The target is a helix-turn-helix transcriptional regulator.

Target sequence: MARSKELTHSQIWSAIDRLAARAGLSASGLAKKAGLDPTTYNKSKRVAPDGRERWPSTESIAKSLAATGTSVGTFIGLIGDGGKTARANVPMIGFAEAGGGGYFDDGGFPVGKGWDEVSLPQVTDENAYALEISGDSMKPAYRKGDVIVVSPAAPVRKGDRVVVKTKDGEVLVKELKKKTAKSVELKSLNAEHRDRTVPMSDVLWIARIVWASQ

Starting minibinder: SAWFKAFSELVEYVKRDSEYYREFLRRLREIAREAKSLEEFRERSWQAALEYALKVYRKALEEGLEPFDDQ

Predicted structure:
């Protein structure tokens, strides 16, 4: 799908250059400080020879923010059209919780669903990500609308709940029964559904579920 | 990790606007269904969080509100 009009190729690269300038660094200096190849942010790498726009990776951006001690709030302000106003009003953004009520966040959503629990500090895998459950084959363990966090780097063992994505696009959420070099045997979480054995040749990836909304 | 910390902070910012947060979650569902790799999912999800954070930021400015809260 086309990128949002709120963020353009020009805007993201201008924000990178502003980030470097705020830190007293060249683009190369920022890349070095972030632990990236020094040429990562070179102007010659922002557009491919065929004219295709190249974007900085999200990893590069995150490392650059960490290396300069820059909050995401400050970075949002460097991108935004209201940069003048944002500079005047850029406080430190912390992990603020909703006010003392406890039932709803500032936006009116019930606390305890969605991404509220994804930010838990116990998830240390850099490659972890969230999925929303879209069907009922995982009942009663997971219901439609539940969000799970998976960790591809975490080891998977017999009894772990896992997500298996097959090469033909199927997504299975099941309990690992046995994993060999040739196949994975999966126990259904829903008694009304069958166990599965998937050949490793059909497995695109397997990831351990390390957290779930409830 | 720096990547996940920044992602989490972006999502917390998007939560300040309930409509945009709902839209963001719908977008994540779409990305999860479309992505062909964990790398694609990570990149598109982080990008979406940034885009929705910008929407929230700009709406606050248009409404004359403080875009950030120091609570």
């Amino acid at each position: 799908m086309a990128r949002s009009k709120e963020l353009t190729h020009s805007q993201i690269w201008s924000a990178i250059d502003r980030l470097a300038a705020r830190a007293g660094l060249s683009a190369s200096g920022l890349a070095k400080k972030a632990g990236l190849d020094p040429t990562t942010y070179n102007k010659s790498k922002r557009v491919a020879p065929d004219g295709r726009e190249r974007w900085p990776s999200t990893e590069s951006i995150a490392k650059s923010l960490a290396a300069t001690g820059t909050s995401v709030g400050t970075f949002i302000g460097l991108i935004g059209d209201g940069g003048k106003t944002a500079r005047a009003n850029v406080p430190m953004i912390g992990f603020a919780e909703a006010g003392g009520g406890g039932y709803f966040d500032d936006g009116g959503f019930p606390v305890g669903k969605g991404w509220d629990e994804v930010s838990l500090p116990q998830v240390t895998d850099e490659n972890a990500y969230a999925l929303e459950i879209s069907g009922d084959s995982m009942k009663p363990a997971y219901r439609k609308g539940d969000v799970i966090v998976v960790s591809p780097a975490a080891p998977v063992r017999k009894g772990d709940r896992v997500v298996v994505k097959t090469k033909d696009g199927e997504v299975l959420v099941k309990e690992l029964k046995k994993k060999t070099a040739k196949s994975v045997e999966l126990k259904s979480l829903n008694a009304e559904h069958r166990d599965r054995t998937v050949p490793m040749s059909d497995v695109l990836w397997i990831a351990r579920i390390v957290w779930a909304s409830q | 990790s720096a990547w996940f910390k920044a992602f989490s902070e972006l999502v917390e910012y998007v939560k300040r606007d309930s409509e945009y947060y709902r839209e963001f979650l719908r977008r994540l569902r779409e990305i999860a269904r479309e992505a062909k790799s964990l790398e694609e999912f990570r990149e598109r999800s982080w990008q979406a969080a940034l885009e929705y954070a910008l929407k929230v930021y700009r709406k606050a400015l248009e409404e004359g509100l403080e875009p950030f809260d120091d609570q």

All structures and binding outcomes here are computed predictions, not measurements.

## Design 1

Are F7I and R58A together positive, negative or null for predicted affinity? Strongly negative, most likely. In the starting binder, Phe7 grazes target Trp115, while Arg58 forms a salt bridge with target Glu6 and hydrogen bonds to its backbone. The variant cannot be placed reliably, and neither mutation can be blamed alone. The start remains the current lead.

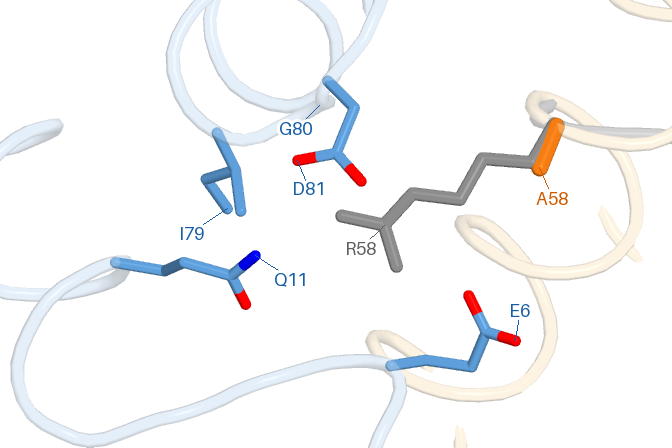
R58A overlaid on the earlier pose near target Glu6, with the old side chain gray, the new one orange and target residues blue. Dashes in these pictures mark polar contacts in a single prediction; only those that persist from model to model count as bonds in the text.

## Design 2

Do R33P and F41M undermine what the current lead does well? Yes, severely, in the prediction. Binder Arg33 has no stable target contact, while Phe41 rests against target Tyr129. No dependable pose emerges after the change. Proline may disrupt the binder's second helix, though methionine could also contribute.

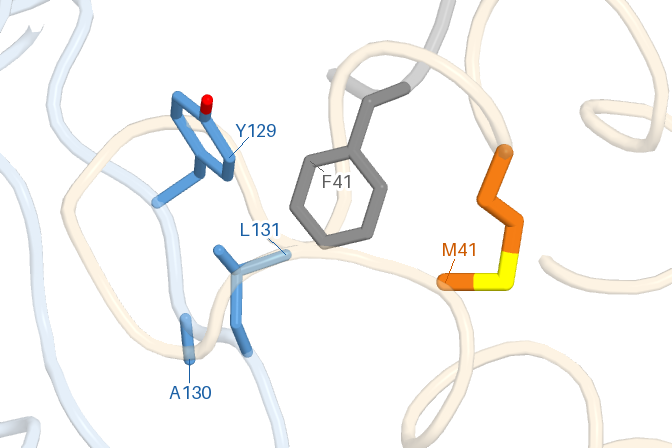
F41M overlaid on the earlier pose beside target Tyr129.

## Design 3

Do W46F and R58L give a stronger predicted binder, a weaker one or no change? A stronger one, which becomes the current lead. In the binder's third helix, Trp46 touches target Thr58 and Ile61; Phe46 keeps only Thr58. Binder Leu58 trades the salt bridge with target Glu6 for packing against Lys5. The pose shifts, adding a salt bridge from binder Glu62 to that lysine. Either mutation could drive the gain.

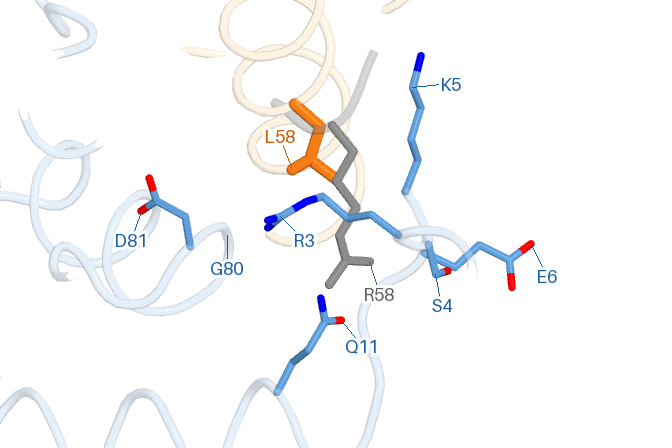
R58L near target Lys5 and Glu6.

## Design 4

How does E43K rate for predicted affinity: positive, negative or null? Very negative. Binder Glu43 hydrogen bonds to both the backbone and side chain of target Thr58, which Lys43 hardly reaches. Lysine's charged amine cannot accept hydrogen bonds, probably explaining the loss.

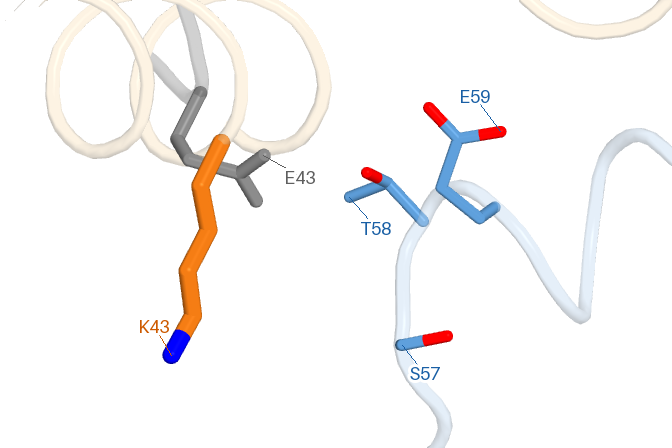
E43K beside target Ser57, Thr58 and Glu59.

## Design 5

Does S45A undercut the current lead? No, it is predicted to build on it, and is kept. Neither residue at this third-helix position holds a target contact, so contacts do not explain the gain. Alanine favors helices and may steady this one. The shifted pose gives up the recently gained salt bridge to target Lys5.

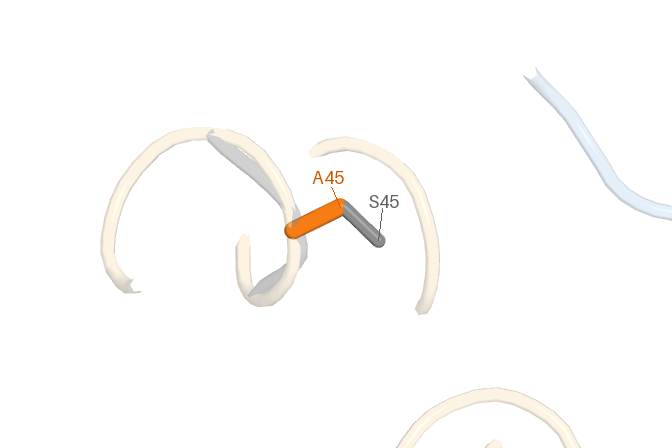
S45A with the old binder overlaid on the new pose and no target residue near enough to draw.

## Design 6

Where does F4A with E12D belong: stronger binder, weaker binder or no change? Weaker, by prediction. In the binder's first helix, position 4 has no lasting contact before or after, and Asp12 loses Glu12's faint touch on target Ile93 and Phe95. Such small contact changes explain little; reduced helix stability is one possibility.

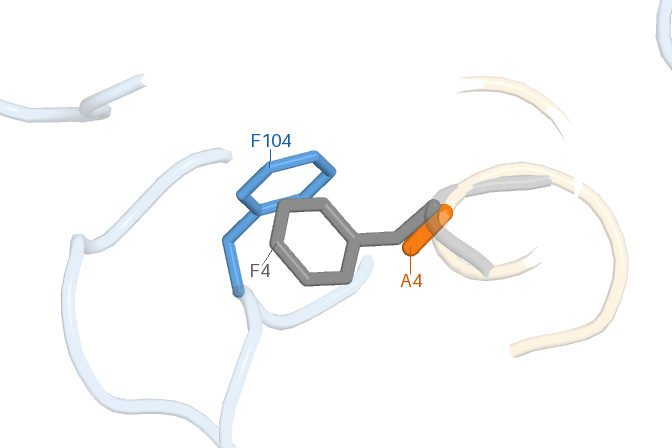
F4A near target Phe104, with the old binder overlaid on the new pose.

## Design 7

Are L50F and D70N positive, negative or null for modelled affinity? Sharply negative. Binder Leu50 sits against target Leu7 and Phe75, whereas the bulkier Phe50 meets Ile61, Phe75 and Ile79. In the binder's tail, Asn70 loses Asp70's packing on target Asn89 and Val90 and a backbone hydrogen bond. Either change could be responsible.

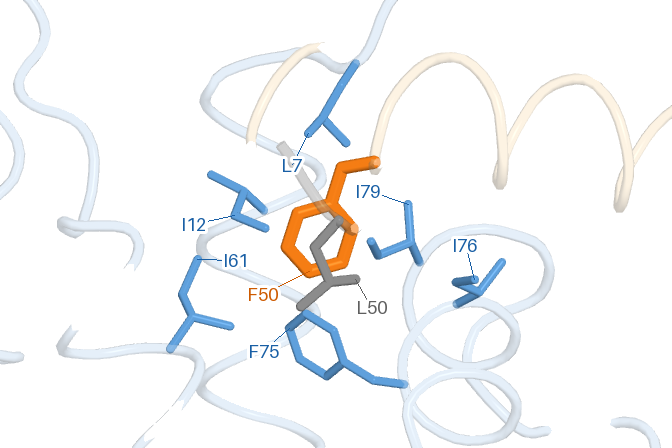
L50F among target Leu7, Ile61, Phe75 and Ile79.

## Design 8

Does D69Y undermine the current lead? Yes, predicted binding weakens. Asp69, in the binder's tail, skims target Arg87 and its neighbors, while Tyr69 finds no steady partner. The original contacts are so slight that the ring's bulk may matter more than their loss.

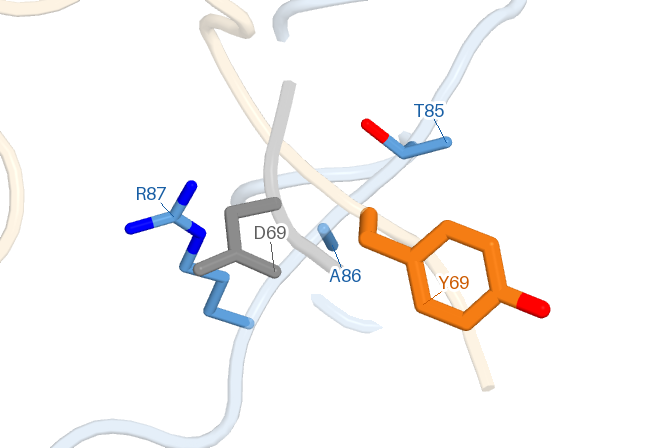
D69Y near target Thr85, Ala86 and Arg87, with the old binder overlaid on the new pose.

## Design 9

Is D69N expected to make binding stronger, weaker or no different? About the same, so the current lead stays. Binder Asn69 also loses the faint contacts around target Arg87, suggesting that neither they nor the negative charge is essential.

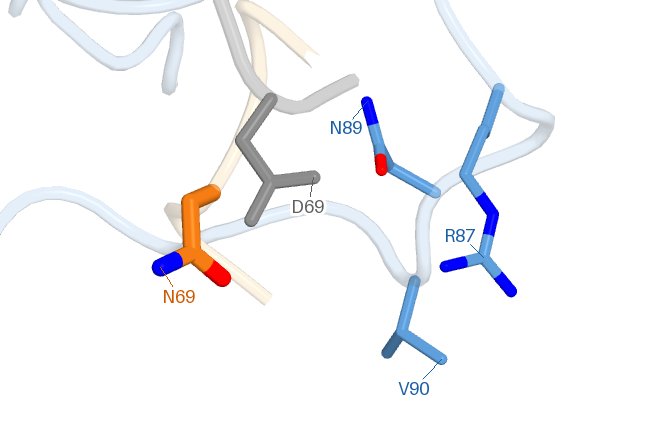
D69N near target Arg87, Asn89 and Val90.

## Design 10

Is A2M positive, negative or null for predicted affinity? Negative, most likely. Ala2, at the start of the binder's first helix, fits against target Ala62. Met2 reaches target Lys63 and Ala66 instead and the pose shifts, suggesting that a small side chain seats better here.

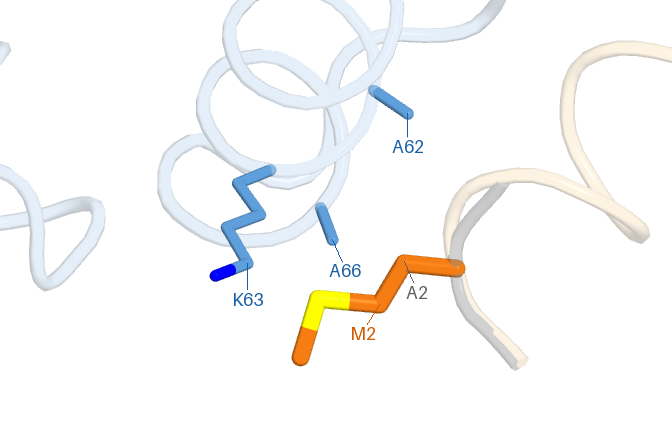
A2M beside target Ala62, Lys63 and Ala66, with the old binder overlaid on the new pose.

## Design 11

Do E9M and F46Q erode the current lead's predicted binding? Yes, badly. Binder Glu9 lies against target Val72, and Phe46 against target Thr58, but the variant yields no trustworthy pose. Replacing an interface ring with a polar amide may be costly, though the two effects cannot be separated.

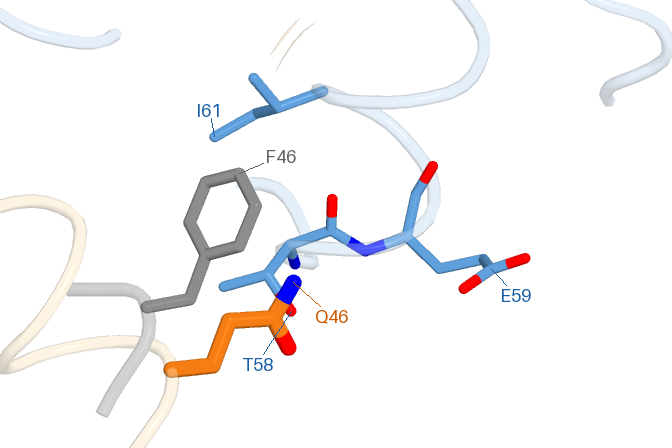
F46Q overlaid on the earlier pose near target Thr58 and Ile61.

## Design 12

Which bin fits R42K with Q47Y: stronger, weaker or unchanged? Stronger predicted binding, and both are carried forward. Binder Lys42 loses Arg42's salt bridge to target Glu59. Where binder Gln47 only brushes target Trp55 and Thr58, Tyr47 packs against both, plus Leu7, Ile12 and Ile61, and hydrogen bonds to the Pro56 backbone. A ring tipped with a hydroxyl plausibly suits this largely nonpolar patch, but neither mutation is tested alone.

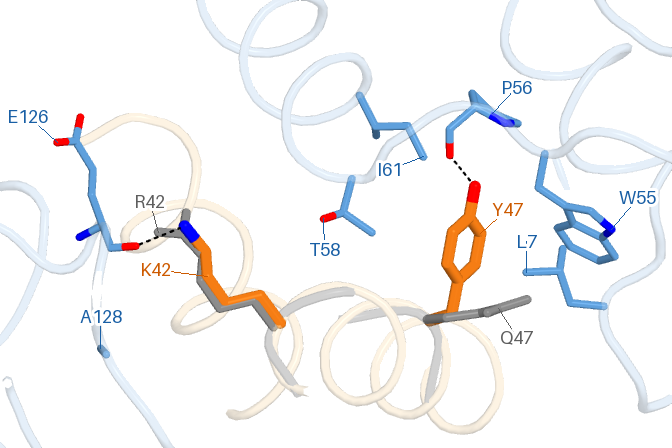
Q47Y and R42K with target Leu7, Trp55, Pro56 and Thr58, the old binder overlaid on the new pose.

## Design 13

How do F46I and E51Q rate for computed affinity: positive, negative or null? Heavily negative. Binder Ile46 keeps target Thr58 but loses Ile61, which also slips away from binder Tyr47. Binder Gln51 removes a like charge near target Glu6 and hydrogen bonds to the backbone of Lys5 and Leu7. Lost packing is a plausible cause, but it is not isolated.

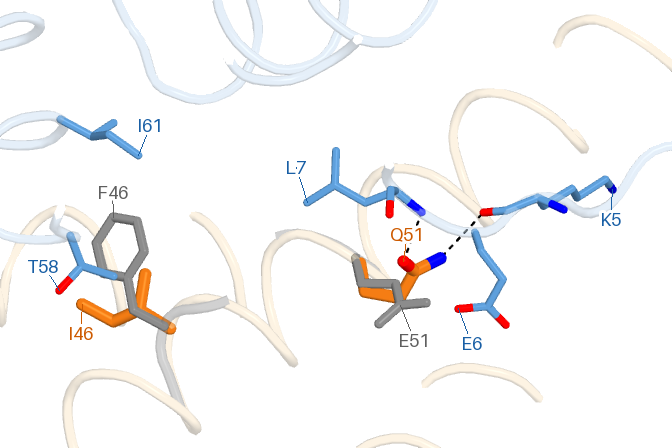
E51Q and F46I with target Glu6, Leu7, Thr58 and Ile61.

## Design 14

Does F4H undermine the current lead? No, it is predicted to keep pace, though it is not adopted. Neither Phe4 nor His4 in the binder engages the target steadily, consistent with a position outside the interface.

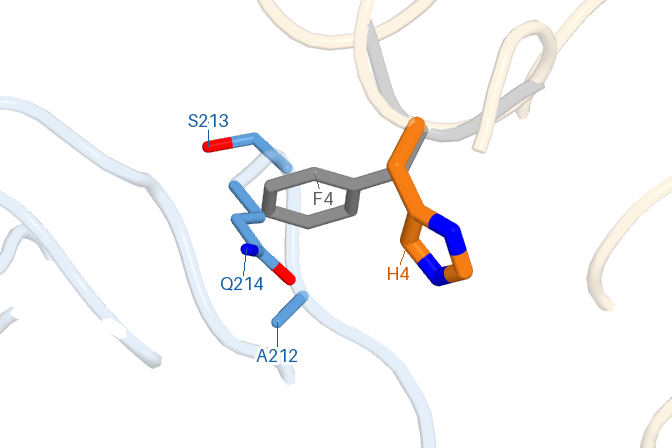
F4H near target Ala212, Ser213 and Gln214, with the old binder overlaid on the new pose.

## Design 15

Do L54H and K55D leave predicted binding stronger, weaker or unchanged? Roughly unchanged, and neither is kept. Binder His54 retains Leu54's contacts with target Leu7 and Ile79, adding Ile76 and a hydrogen bond to the Gly80 backbone. Binder Asp55 keeps a hydrogen bond to the target's Lys5 backbone and adds one to Ser4. The pose is different, and the extra bonds bring no net benefit.

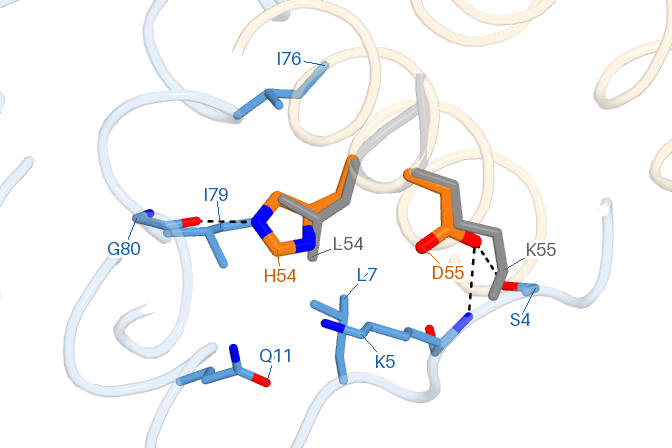
L54H and K55D near target Ser4, Lys5, Ile79 and Gly80, with the old binder overlaid on the new pose.

## Design 16

Is E51K positive, negative or null for predicted affinity? Positive, most likely, making this the current lead. Binder Glu51 presses against target Glu6 and Leu7, bringing two negative charges together; Lys51 merely grazes target Lys5. Relief of that repulsion probably helps. E51Q also removes the charge, but F46I may mask any benefit there.

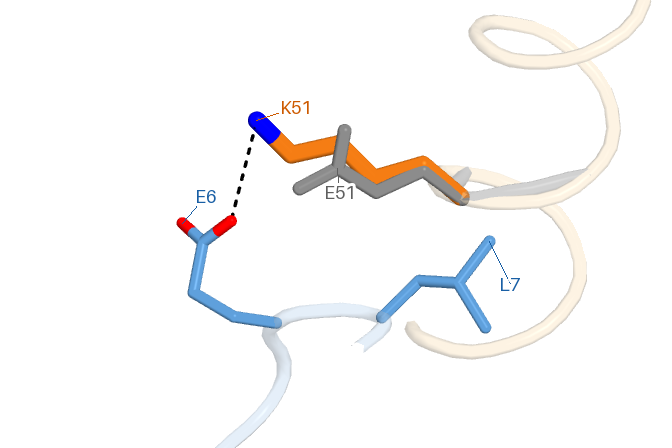
E51K beside target Glu6 and Leu7.

## Design 17

Does L58W compromise the current lead? No, it holds level in the prediction, without replacing it. Binder Trp58 keeps Leu58's contact with target Lys5, adds Glu6 and Gly80, and hydrogen bonds to the Gly80 backbone. Binder Leu50 loses target Phe75, perhaps offsetting those additions.

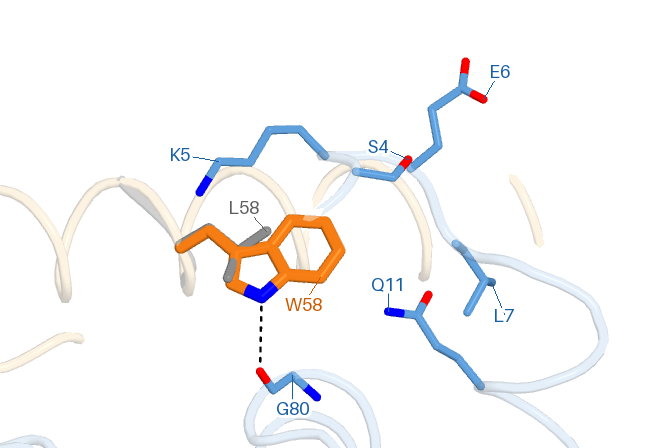
L58W near target Lys5, Glu6 and Gly80, with the old binder overlaid on the new pose.

## Design 18

Where does L50V with L54D fall: stronger binder, weaker binder or no change? Weaker, as modelled. The two binder leucines together cover target Leu7, Phe75 and Ile79. Val50 retains only Leu7, and Asp54 scarcely reaches target Ile76 and Ile79. Shortening one side chain and charging the other probably leaves this hydrophobic surface poorly covered.

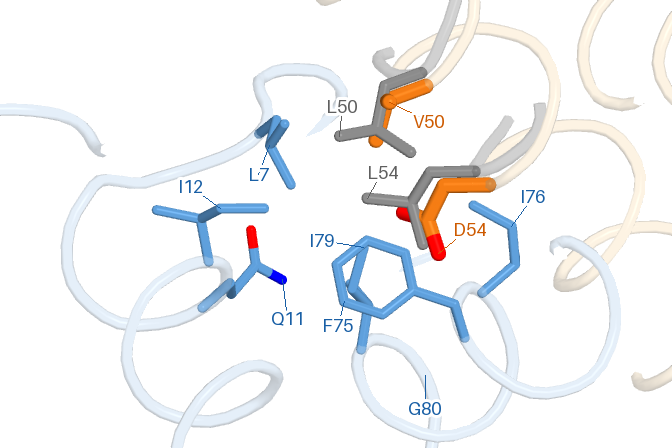
L54D and L50V among target Leu7, Phe75, Ile76 and Ile79.

## What the predictions favor

The best overall is design 16, predicted to bind far better than the start. It carries R42K, S45A, W46F, Q47Y, E51K and R58L.

Final sequence: SAWFKAFSELVEYVKRDSEYYREFLRRLREIAREAKSLEEFKERAFYAALKYALKVYLKALEEGLEPFDDQ

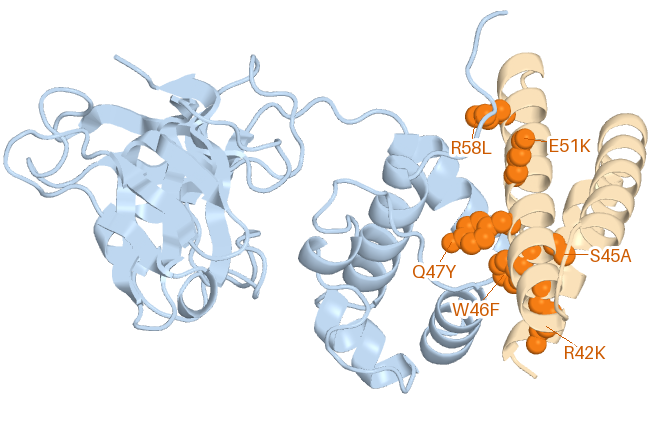
The final complex, with the target pale blue, the binder pale orange and side chains that differ from the start as orange spheres.

The binder's third helix carries most of the modelled interface. The predictions favor a hydrogen bond acceptor, Glu43, facing target Thr58. The best designs place aromatic Phe46 and Tyr47 against target Ile61, and Leu50 and Leu54 over the hydrophobic patch of target Leu7, Phe75 and Ile79, although the evidence for these four comes from paired mutations. Binder position 45 does better with alanine than serine, and position 51, near target Glu6, with lysine than glutamate. Position 58 accepts leucine or tryptophan.

In the binder's first helix, small Ala2 suits target Ala62. Binder Trp3 meets target Thr58 and Glu59, while binder Leu10 and Tyr13 join Ala53 and Tyr57 around target Ile76; alternatives to these five are untested.

The predictions argue against lysine at binder position 43, methionine at 2 and tyrosine at 69. More tentatively, they discourage losing the ring at 46, resizing Leu50, putting an acid at 54 or placing proline in the second helix. Extra contacts alone do not ensure better predicted binding.